# Shaping a minibinder for a bacterial sorting domain

The target is a bacterial secretion system C-terminal sorting domain-containing protein, and the sequence used here may be just one domain of it.

Target sequence: MTVSKEVEKTDIPAVFAMDQNYPNPFNPSTNIRFSLPQASNVTLAVYDMLGRKVATLINGEQMNAAYHTVKFDASALASGMYIYRIEAGSFVSTKKMMLIK

The site is a patch of β-strands with a loop beside it, mixing hydrophobic side chains with positively charged ones. Facing it is a helical minibinder of 86 residues.

Starting binder: EPAWKIFIKEYIKFLKENPDFDSEELAEDADDFLDFLKEIADDMPDDEEFNFLNDEEFEELYEEVRKAAKENVEEVIKVFRKILKR

A model of the two together, with the target as the first chain:
Amino acid sequence: MTVSKEVEKTDIPAVFAMDQNYPNPFNPSTNIRFSLPQASNVTLAVYDMLGRKVATLINGEQMNAAYHTVKFDASALASGMYIYRIEAGSFVSTKKMMLIK
Amino acid sequence: EPAWKIFIKEYIKFLKENPDFDSEELAEDADDFLDFLKEIADDMPDDEEFNFLNDEEFEELYEEVRKAAKENVEEVIKVFRKILKR
Repeated sequence: MTVSKEVEKTDIPAVFAMDQNYPNPFNPSTNIRFSLPQASNVTLAVYDMLGRKVATLINGEQMNAAYHTVKFDASALASGMYIYRIEAGSFVSTKKMMLIK
Repeated sequence: EPAWKIFIKEYIKFLKENPDFDSEELAEDADDFLDFLKEIADDMPDDEEFNFLNDEEFEELYEEVRKAAKENVEEVIKVFRKILKR
């Protein structure tokens, strides 16, 4: 089956977005879902409340147009609030999450 | 309570635990912290959790913090406590 001159979009997200992590609060693992309507270079990082980067979950990786889910394991981190920030081309989004061990 | 207040309260706590910051280290660390706050605020311009100052107010905050950092840790703490009262 060949699709010429057109891209099928039935499984492709309509917009860039990053969801609230699930579960939240979490212990010690959570999932971060984001959507890419087009192939993008993606960085996804976690910061503490002082602005220190404590994890890089995706580091400048070229990713296809799709819904993506990344598991974050915070076993090595102390309980508290963290933020996670995505950069996908020109799209940026930031959300907070609560680790309760 | 909004994320920006939590950021600032945690930074004040960090500064209190590190009263021996020399002026150069303090200025650099405080500048990095403000860059973090500004970057997040710019990323989320419609979200009051993160965006709590306009551009002019951020510029004033940078200036006040840089001046305070040349003095000592306590002066930097005073600047951030003033922001929390907003």

Each variant edits the best design so far, called the parent, and is compared with it. Edits are always on the binder. Every structure, gain, loss and unchanged result described here is a computed estimate rather than a measurement.

## Helix 1 and the charged contacts

What does E10A/E24D/D43E do to the starting design? Binder E10, on helix 1, rests against target M49. On helix 2, E24 has no lasting contact with the target, while D43 forms a salt bridge with target R85 and touches V92.

Computed binding goes down sharply, and the model can no longer place the binder with confidence. With no reliable structure to inspect, the loss cannot be traced to any one edit. The starting design remains the parent.

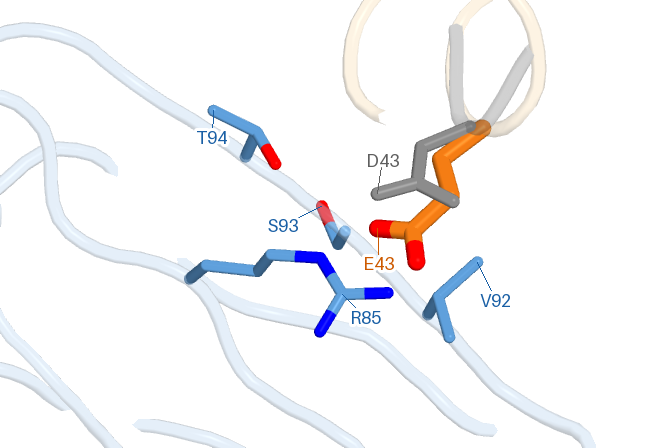
D43E near target R85, V92, S93 and T94, with the variant overlaid on the parent's pose, the old side chain in gray, the new one in orange and target residues in blue. In every panel, a dashed line is a polar contact in that particular model; the text goes by what most predictions agree on, which may be fewer bonds.

How about E10I/E49A? This changes the residue beside target M49 along with binder E49, a loop residue that forms a salt bridge with target K96.

The pair is predicted to impair binding severely, leaving no dependable docked arrangement, and is dropped. Alanine cannot pair with a lysine's charge, so a lost bridge is a plausible cause, although the isoleucine may also contribute.

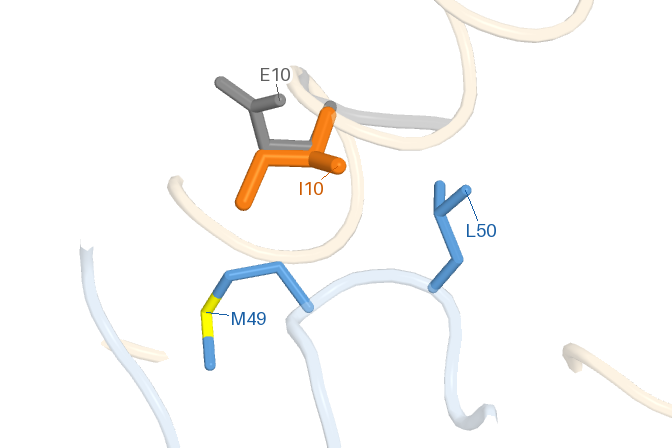
E10I beside target M49 and L50, with the variant superimposed on the parent's pose.

What happens with I6M/E49D? Binder I6 lies on helix 1 against target M49 and M81, and binder E49 is again paired with target K96.

This variant is more likely to bind, by the model, and becomes the parent. M6 now leans on target M81 alone, and D49 keeps the salt bridge with a shorter side chain. A flexible methionine may settle more comfortably than a branched isoleucine, or aspartate may hold its charge in a better spot. The two effects are not separated.

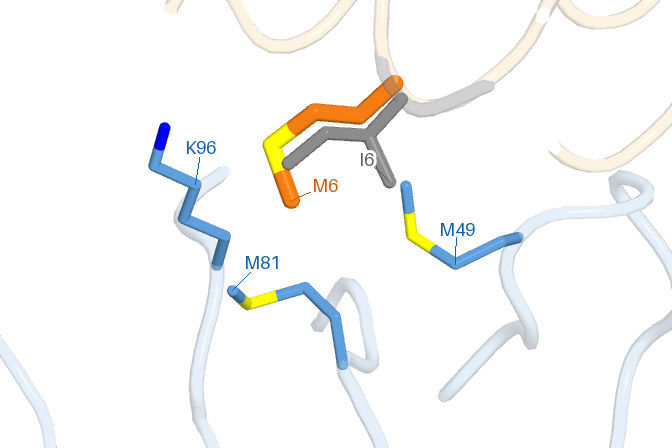
I6M with target M49, M81 and K96.

## Around the target's hydrophobic loop

What comes of F14E/F33W/E39M? Binder F14 on helix 1 and F33 on helix 2 both touch target L50, and binder E39 forms a salt bridge with target R85.

Computed binding goes up, and all three edits are carried forward. E14 still touches target L50 and adds a salt bridge to R52, which gives up its bridge to binder D29. W33 stays against target L50 and hydrogen-bonds to the backbone of M49, something tryptophan's ring NH allows and a phenylalanine ring does not. M39 lies along target R85 without a charge pair.

Neighbors adjust too: binder F7 gains target M81, F36 gains target L50, and D43 trades its contact with target V92 for a hydrogen bond to T94, while binder Y11 leaves target L50. The new polar contacts around a greasy loop may explain the gain, but the credit belongs to the set.

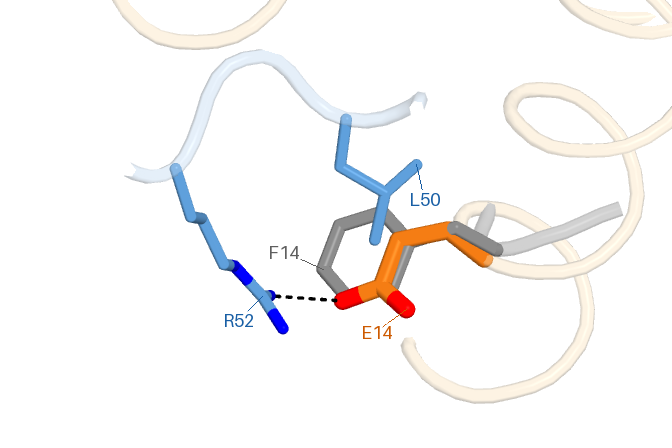
F14E next to target L50 and R52.

What is the effect of F36M alone? The phenylalanine projects from helix 2 into the middle of the site, among target Y47, L50, G51 and I83.

By the model, the variant is far less likely to bind, and its placement becomes uncertain, so F36 stays. Methionine is also hydrophobic, which suggests that shape matters here. A broad, rigid ring can probably span the target's loop and strands in a way that a thin, flexible chain cannot.

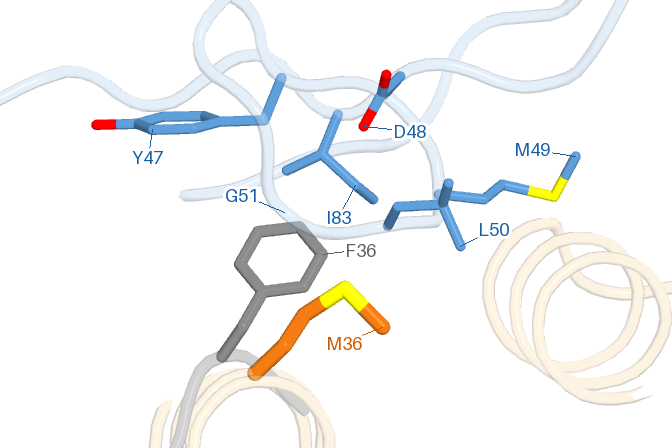
F36M among target Y47, L50, G51 and I83, with the variant overlaid on the parent's pose.

How does F7L/M39Q/M44Q fare? Binder F7 reaches target M49, M81 and I83, M39 lies along target R85, and the binder's loop residue M44 touches target T94.

These edits are predicted to impair binding and are not kept. L7 retains target M49 and M81 but misses I83. Q39 still meets target R85, and Q44 stays on target T94 while adding hydrogen bonds to its backbone and to S93. Elsewhere, binder D43 gains target V92 and F50 gains target I83 and K95, but E10 leaves target L50 and D47 loses a salt bridge to target K96. The new hydrogen bonds may not repay the loss of hydrophobic bulk and that bridge.

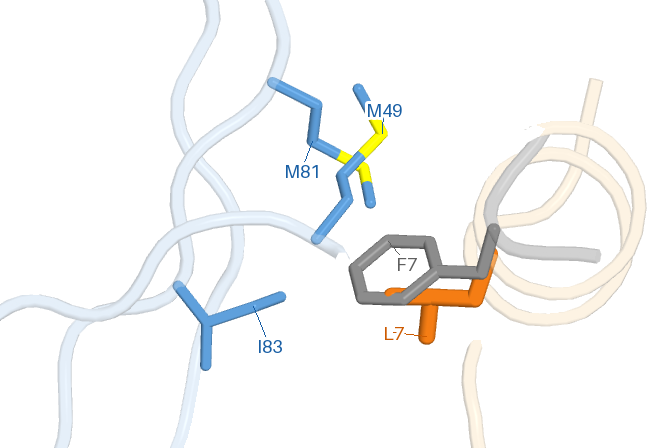
F7L with target M49, M81 and I83.

Does E10Y make a difference? In the parent, this glutamate sits against target M49 and L50.

Computed binding stays about level, and the parent keeps E10. Tyrosine touches the same target residues, so the position seems neither to need a negative charge nor to profit from a ring.

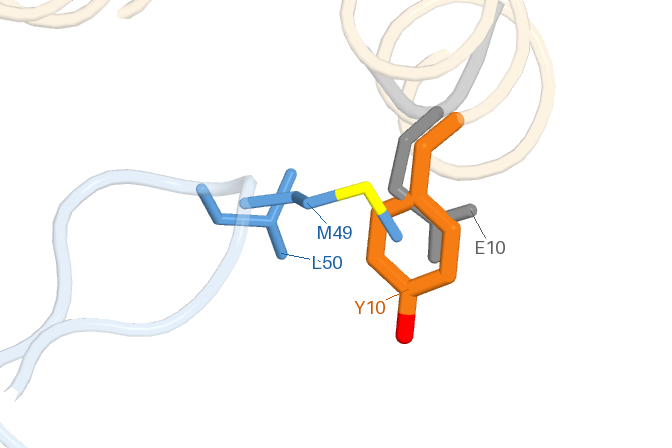
E10Y beside target M49 and L50.

## Across the target's strands

What follows from F7V/M39E/D43Y? Binder F7 covers target M49, M81 and I83, and M39 touches target R85. Binder D43 forms a salt bridge with that arginine and also touches and hydrogen-bonds to target T94.

Computed binding goes down steeply, with no trustworthy placement, and the variant is set aside. Valine is much smaller than phenylalanine, and tyrosine removes the charge facing target R85, so either could be responsible. M39E restores a residue that earlier parents carried, making it a less obvious suspect.

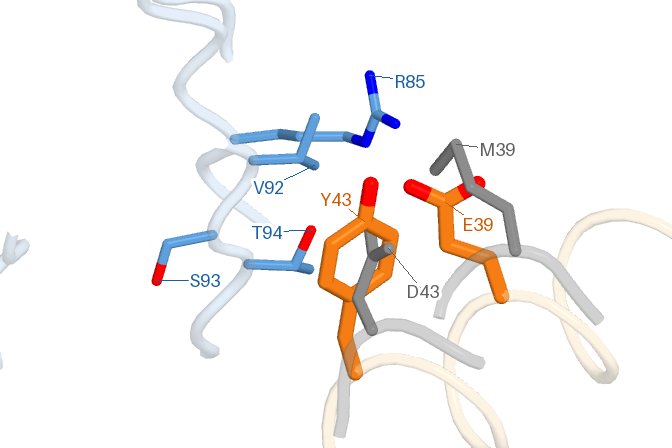
D43Y and M39E near target R85, V92, S93 and T94, with the variant superimposed on the parent's pose.

And D43E by itself? The aspartate that engages target R85 and T94 grows by one methylene group.

The edit is predicted to improve binding and joins the parent. E43 preserves the salt bridge and the contacts with target T94, including the hydrogen bond, and now also lies against R85. The extra length probably lets it pair charges and pack at once. This same edit was part of the unsuccessful E10A/E24D/D43E, a reminder that a losing combination can contain an edit that helps in another setting.

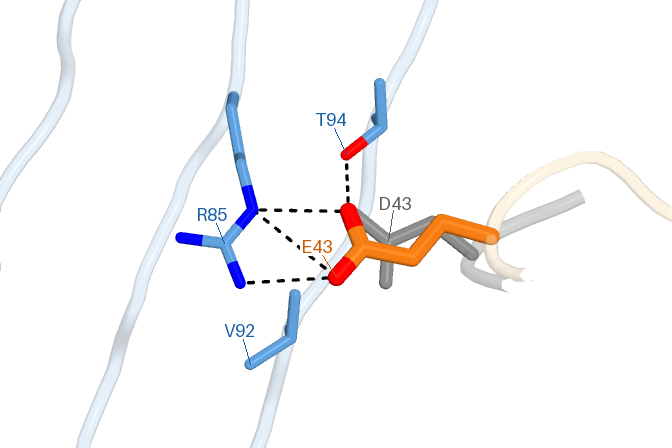
D43E with target R85, V92 and T94.

## The rim and the binder's framework

What does I8V change? Binder I8 is next to F7 on helix 1 but makes no consistent contact with the target.

The variant is about as likely to bind as the parent, by the model, and is not adopted. V8 does not engage the target either, and the helix appears to tolerate the smaller side chain.

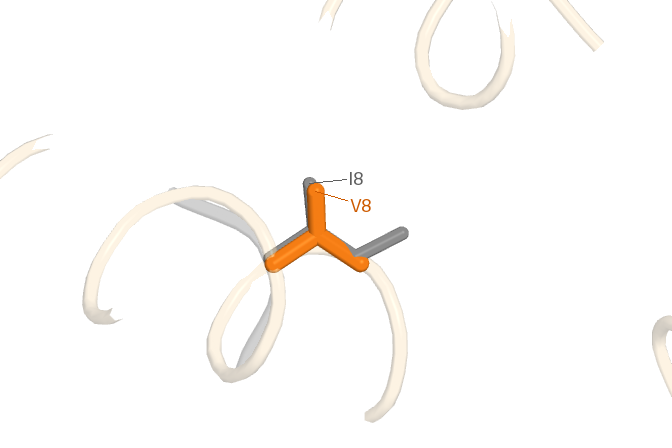
I8V, with no target residue close enough to draw.

What about reversing two charges with D32K/K85E? Neither binder D32 on helix 2 nor K85 on helix 4 holds on to the target.

Predicted binding is essentially unchanged, so the parent stands. The new side chains also find no steady partner, though binder F50 picks up a contact with target K96. These charges probably lie too far from the target's to matter much.

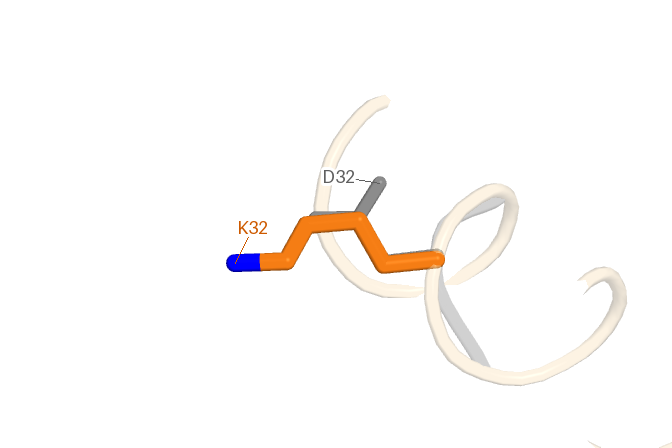
D32K, with no target residue within drawing range.

Where does E10A/P19L/E24D lead? Binder E10 touches target M49 and L50, whereas P19 in a loop and E24 on helix 2 lack regular target contacts.

Computed binding holds steady, and the edits are left behind. A10 keeps target M49 but loses L50, binder A3 slips off target M81, and L19 and D24 stay out of the interface. Because the parent already has E43, this variant contains all of E10A/E24D/D43E, which was so costly in the starting design. The edits adopted since may make the interface more forgiving, though the contacts do not settle why.

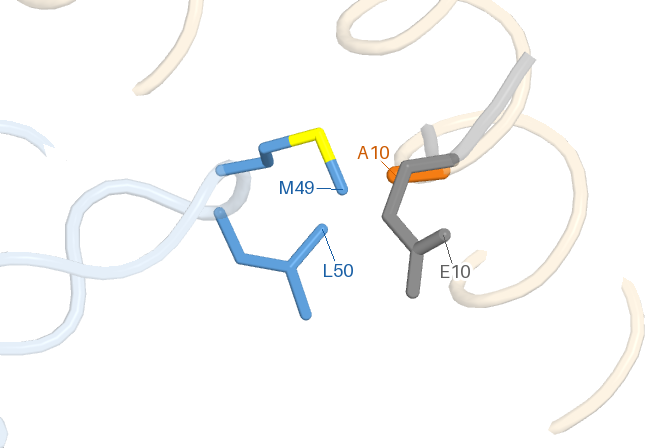
E10A beside target M49 and L50.

How does the design respond to F21M? This binder phenylalanine sits in a loop, without a stable target contact.

The edit is predicted to neither improve nor impair binding appreciably, and F21 stays. M21 likewise remains off the target. Binder E43 loses its close packing with target T94, apparently at little cost.

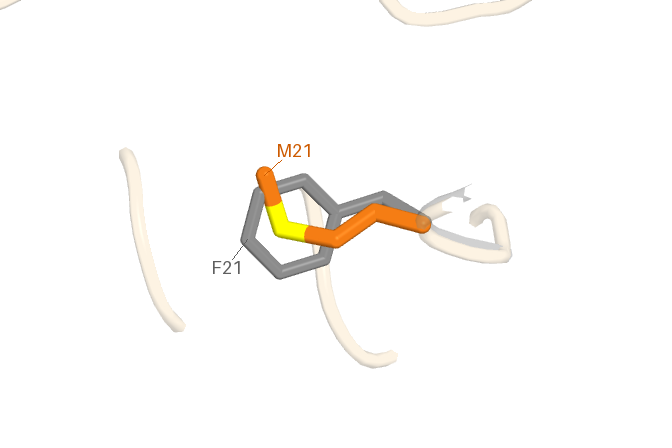
F21M, with no target residue near enough to show.

What happens with E14Y? Binder E14 touches target L50 and forms the salt bridge to R52.

There is little change in computed binding, and the parent keeps its glutamate. Y14 holds on to target L50 without the bridge, and binder E43 again eases off target T94. The bridge therefore looks dispensable, at least when a ring takes its place, and may not be what drove the gain from F14E/F33W/E39M.

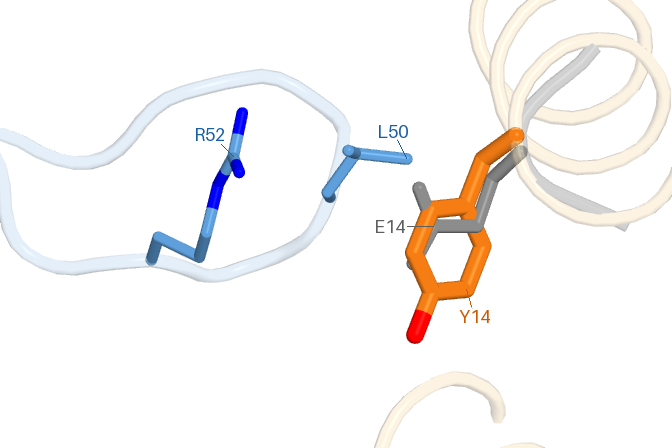
E14Y next to target L50 and R52.

What is the result of L26V? Binder L26, on helix 2, has no persistent contact with the target.

This edit is predicted to impair binding greatly and is rejected. V26 does not meet the target either, yet the binder shifts position: its M6 and F7 lose target M81, and its E10 loses target M49. Leucine may help set the spacing of the binder's helices, a job that the shorter valine, which is also less suited to helices, could do poorly.

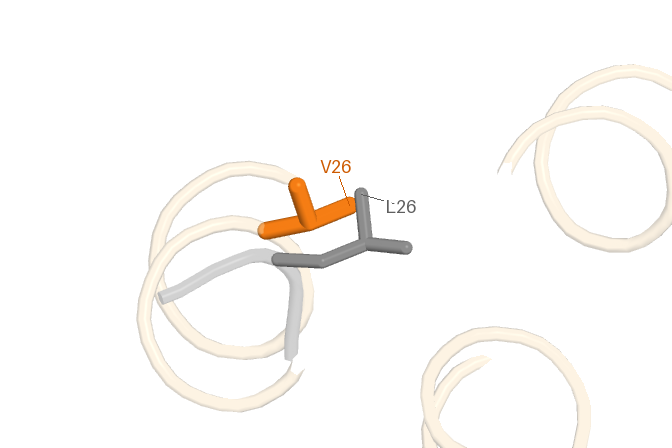
L26V, with the parent overlaid on the variant's pose and no target residue close enough to draw.

How does E10A/D29S/A41R compare? Binder E10 meets target M49 and L50, while D29 and A41 on helix 2 have no steady target partners in this parent.

By the model, binding is about equally likely, and the parent is retained. A10 again touches only target M49, S29 and R41 form no lasting target contacts, and binder F50 gains target K96. Contact between position 10 and target L50 once more appears optional.

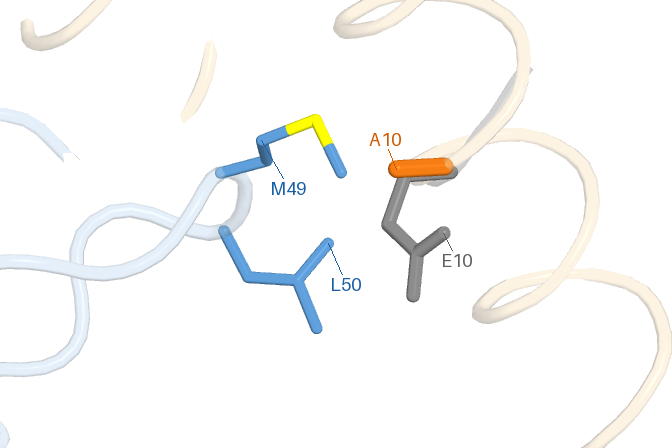
E10A with target M49 and L50.

Does N72G/K85E matter? Binder N72 lies in a loop and K85 on helix 4, both outside the interface.

Computed binding hardly moves, and neither edit is kept. G72 and E85 remain uninvolved with the target, which fits the neutral result.

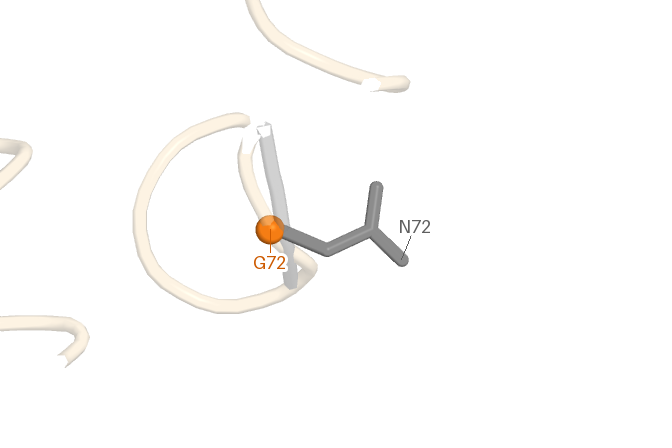
N72G, with no target residue near enough to appear.

## Helix 1 and the loop after helix 2

What do the tyrosines of E10Y/F50Y bring? Binder E10 rests on target M49 and L50, and the binder's loop residue F50 only grazes target K96.

The variant is much less likely to bind, by the model, and is discarded. Y10 keeps the same partners, and Y50 lightly brushes target I83, K95 and K96. However, binder E43 loses its packing against target T94, and D47 loses its salt bridge to target K96.

Since E10Y alone was neutral in an earlier parent, suspicion falls on F50Y, although it is never tested alone. Its added hydroxyl may disturb the loop that presents the binder's acidic side chains to the target.

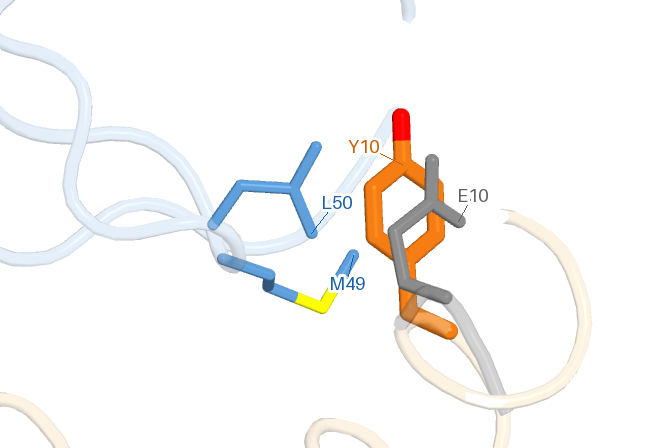
E10Y near target M49 and L50.

## The interface as a whole

The best design is the parent formed by D43E. It carries I6M/F14E/F33W/E39M/D43E/E49D and is predicted to bind far better than the start, with a confidently modelled interface.

Final binder: EPAWKMFIKEYIKELKENPDFDSEELAEDADDWLDFLKMIADEMPDDEDFNFLNDEEFEELYEEVRKAAKENVEEVIKVFRKILKR

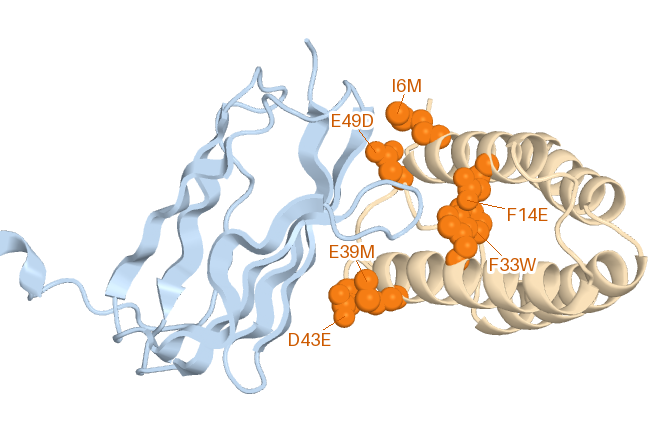
The final complex, with the target in pale blue, the binder in pale orange and side chains that differ from the start as orange spheres.

The predictions favor an aromatic center. Binder F36 spans target Y47, L50, G51 and I83, and has the clearest support from a single edit. Binder F7 covers target M49, M81 and I83, and both variants that shrink it lose ground, though each carries other edits. Around them, binder A3 and M6 meet target M81, I40 meets target I83, M44 meets target T94 and K95, and W33 offers the target's loop both a ring and a hydrogen bond.

At the edges, the predictions favor acids facing the target's positive charges. Glutamate is preferred to aspartate at binder position 43, where it engages target R85 and T94 with binder M39 alongside, and binder D47 and D49 pair with target K96. Binder positions 10 and 14 are more permissive: the former accepts alanine or tyrosine in later parents, and the latter accepts tyrosine.

The computed results argue against replacing binder F36 with methionine or L26 with valine, even though L26 makes no steady target contact. More tentatively, they argue against shrinking binder F7, removing the charge at position 43 or 49, or adding a hydroxyl to F50.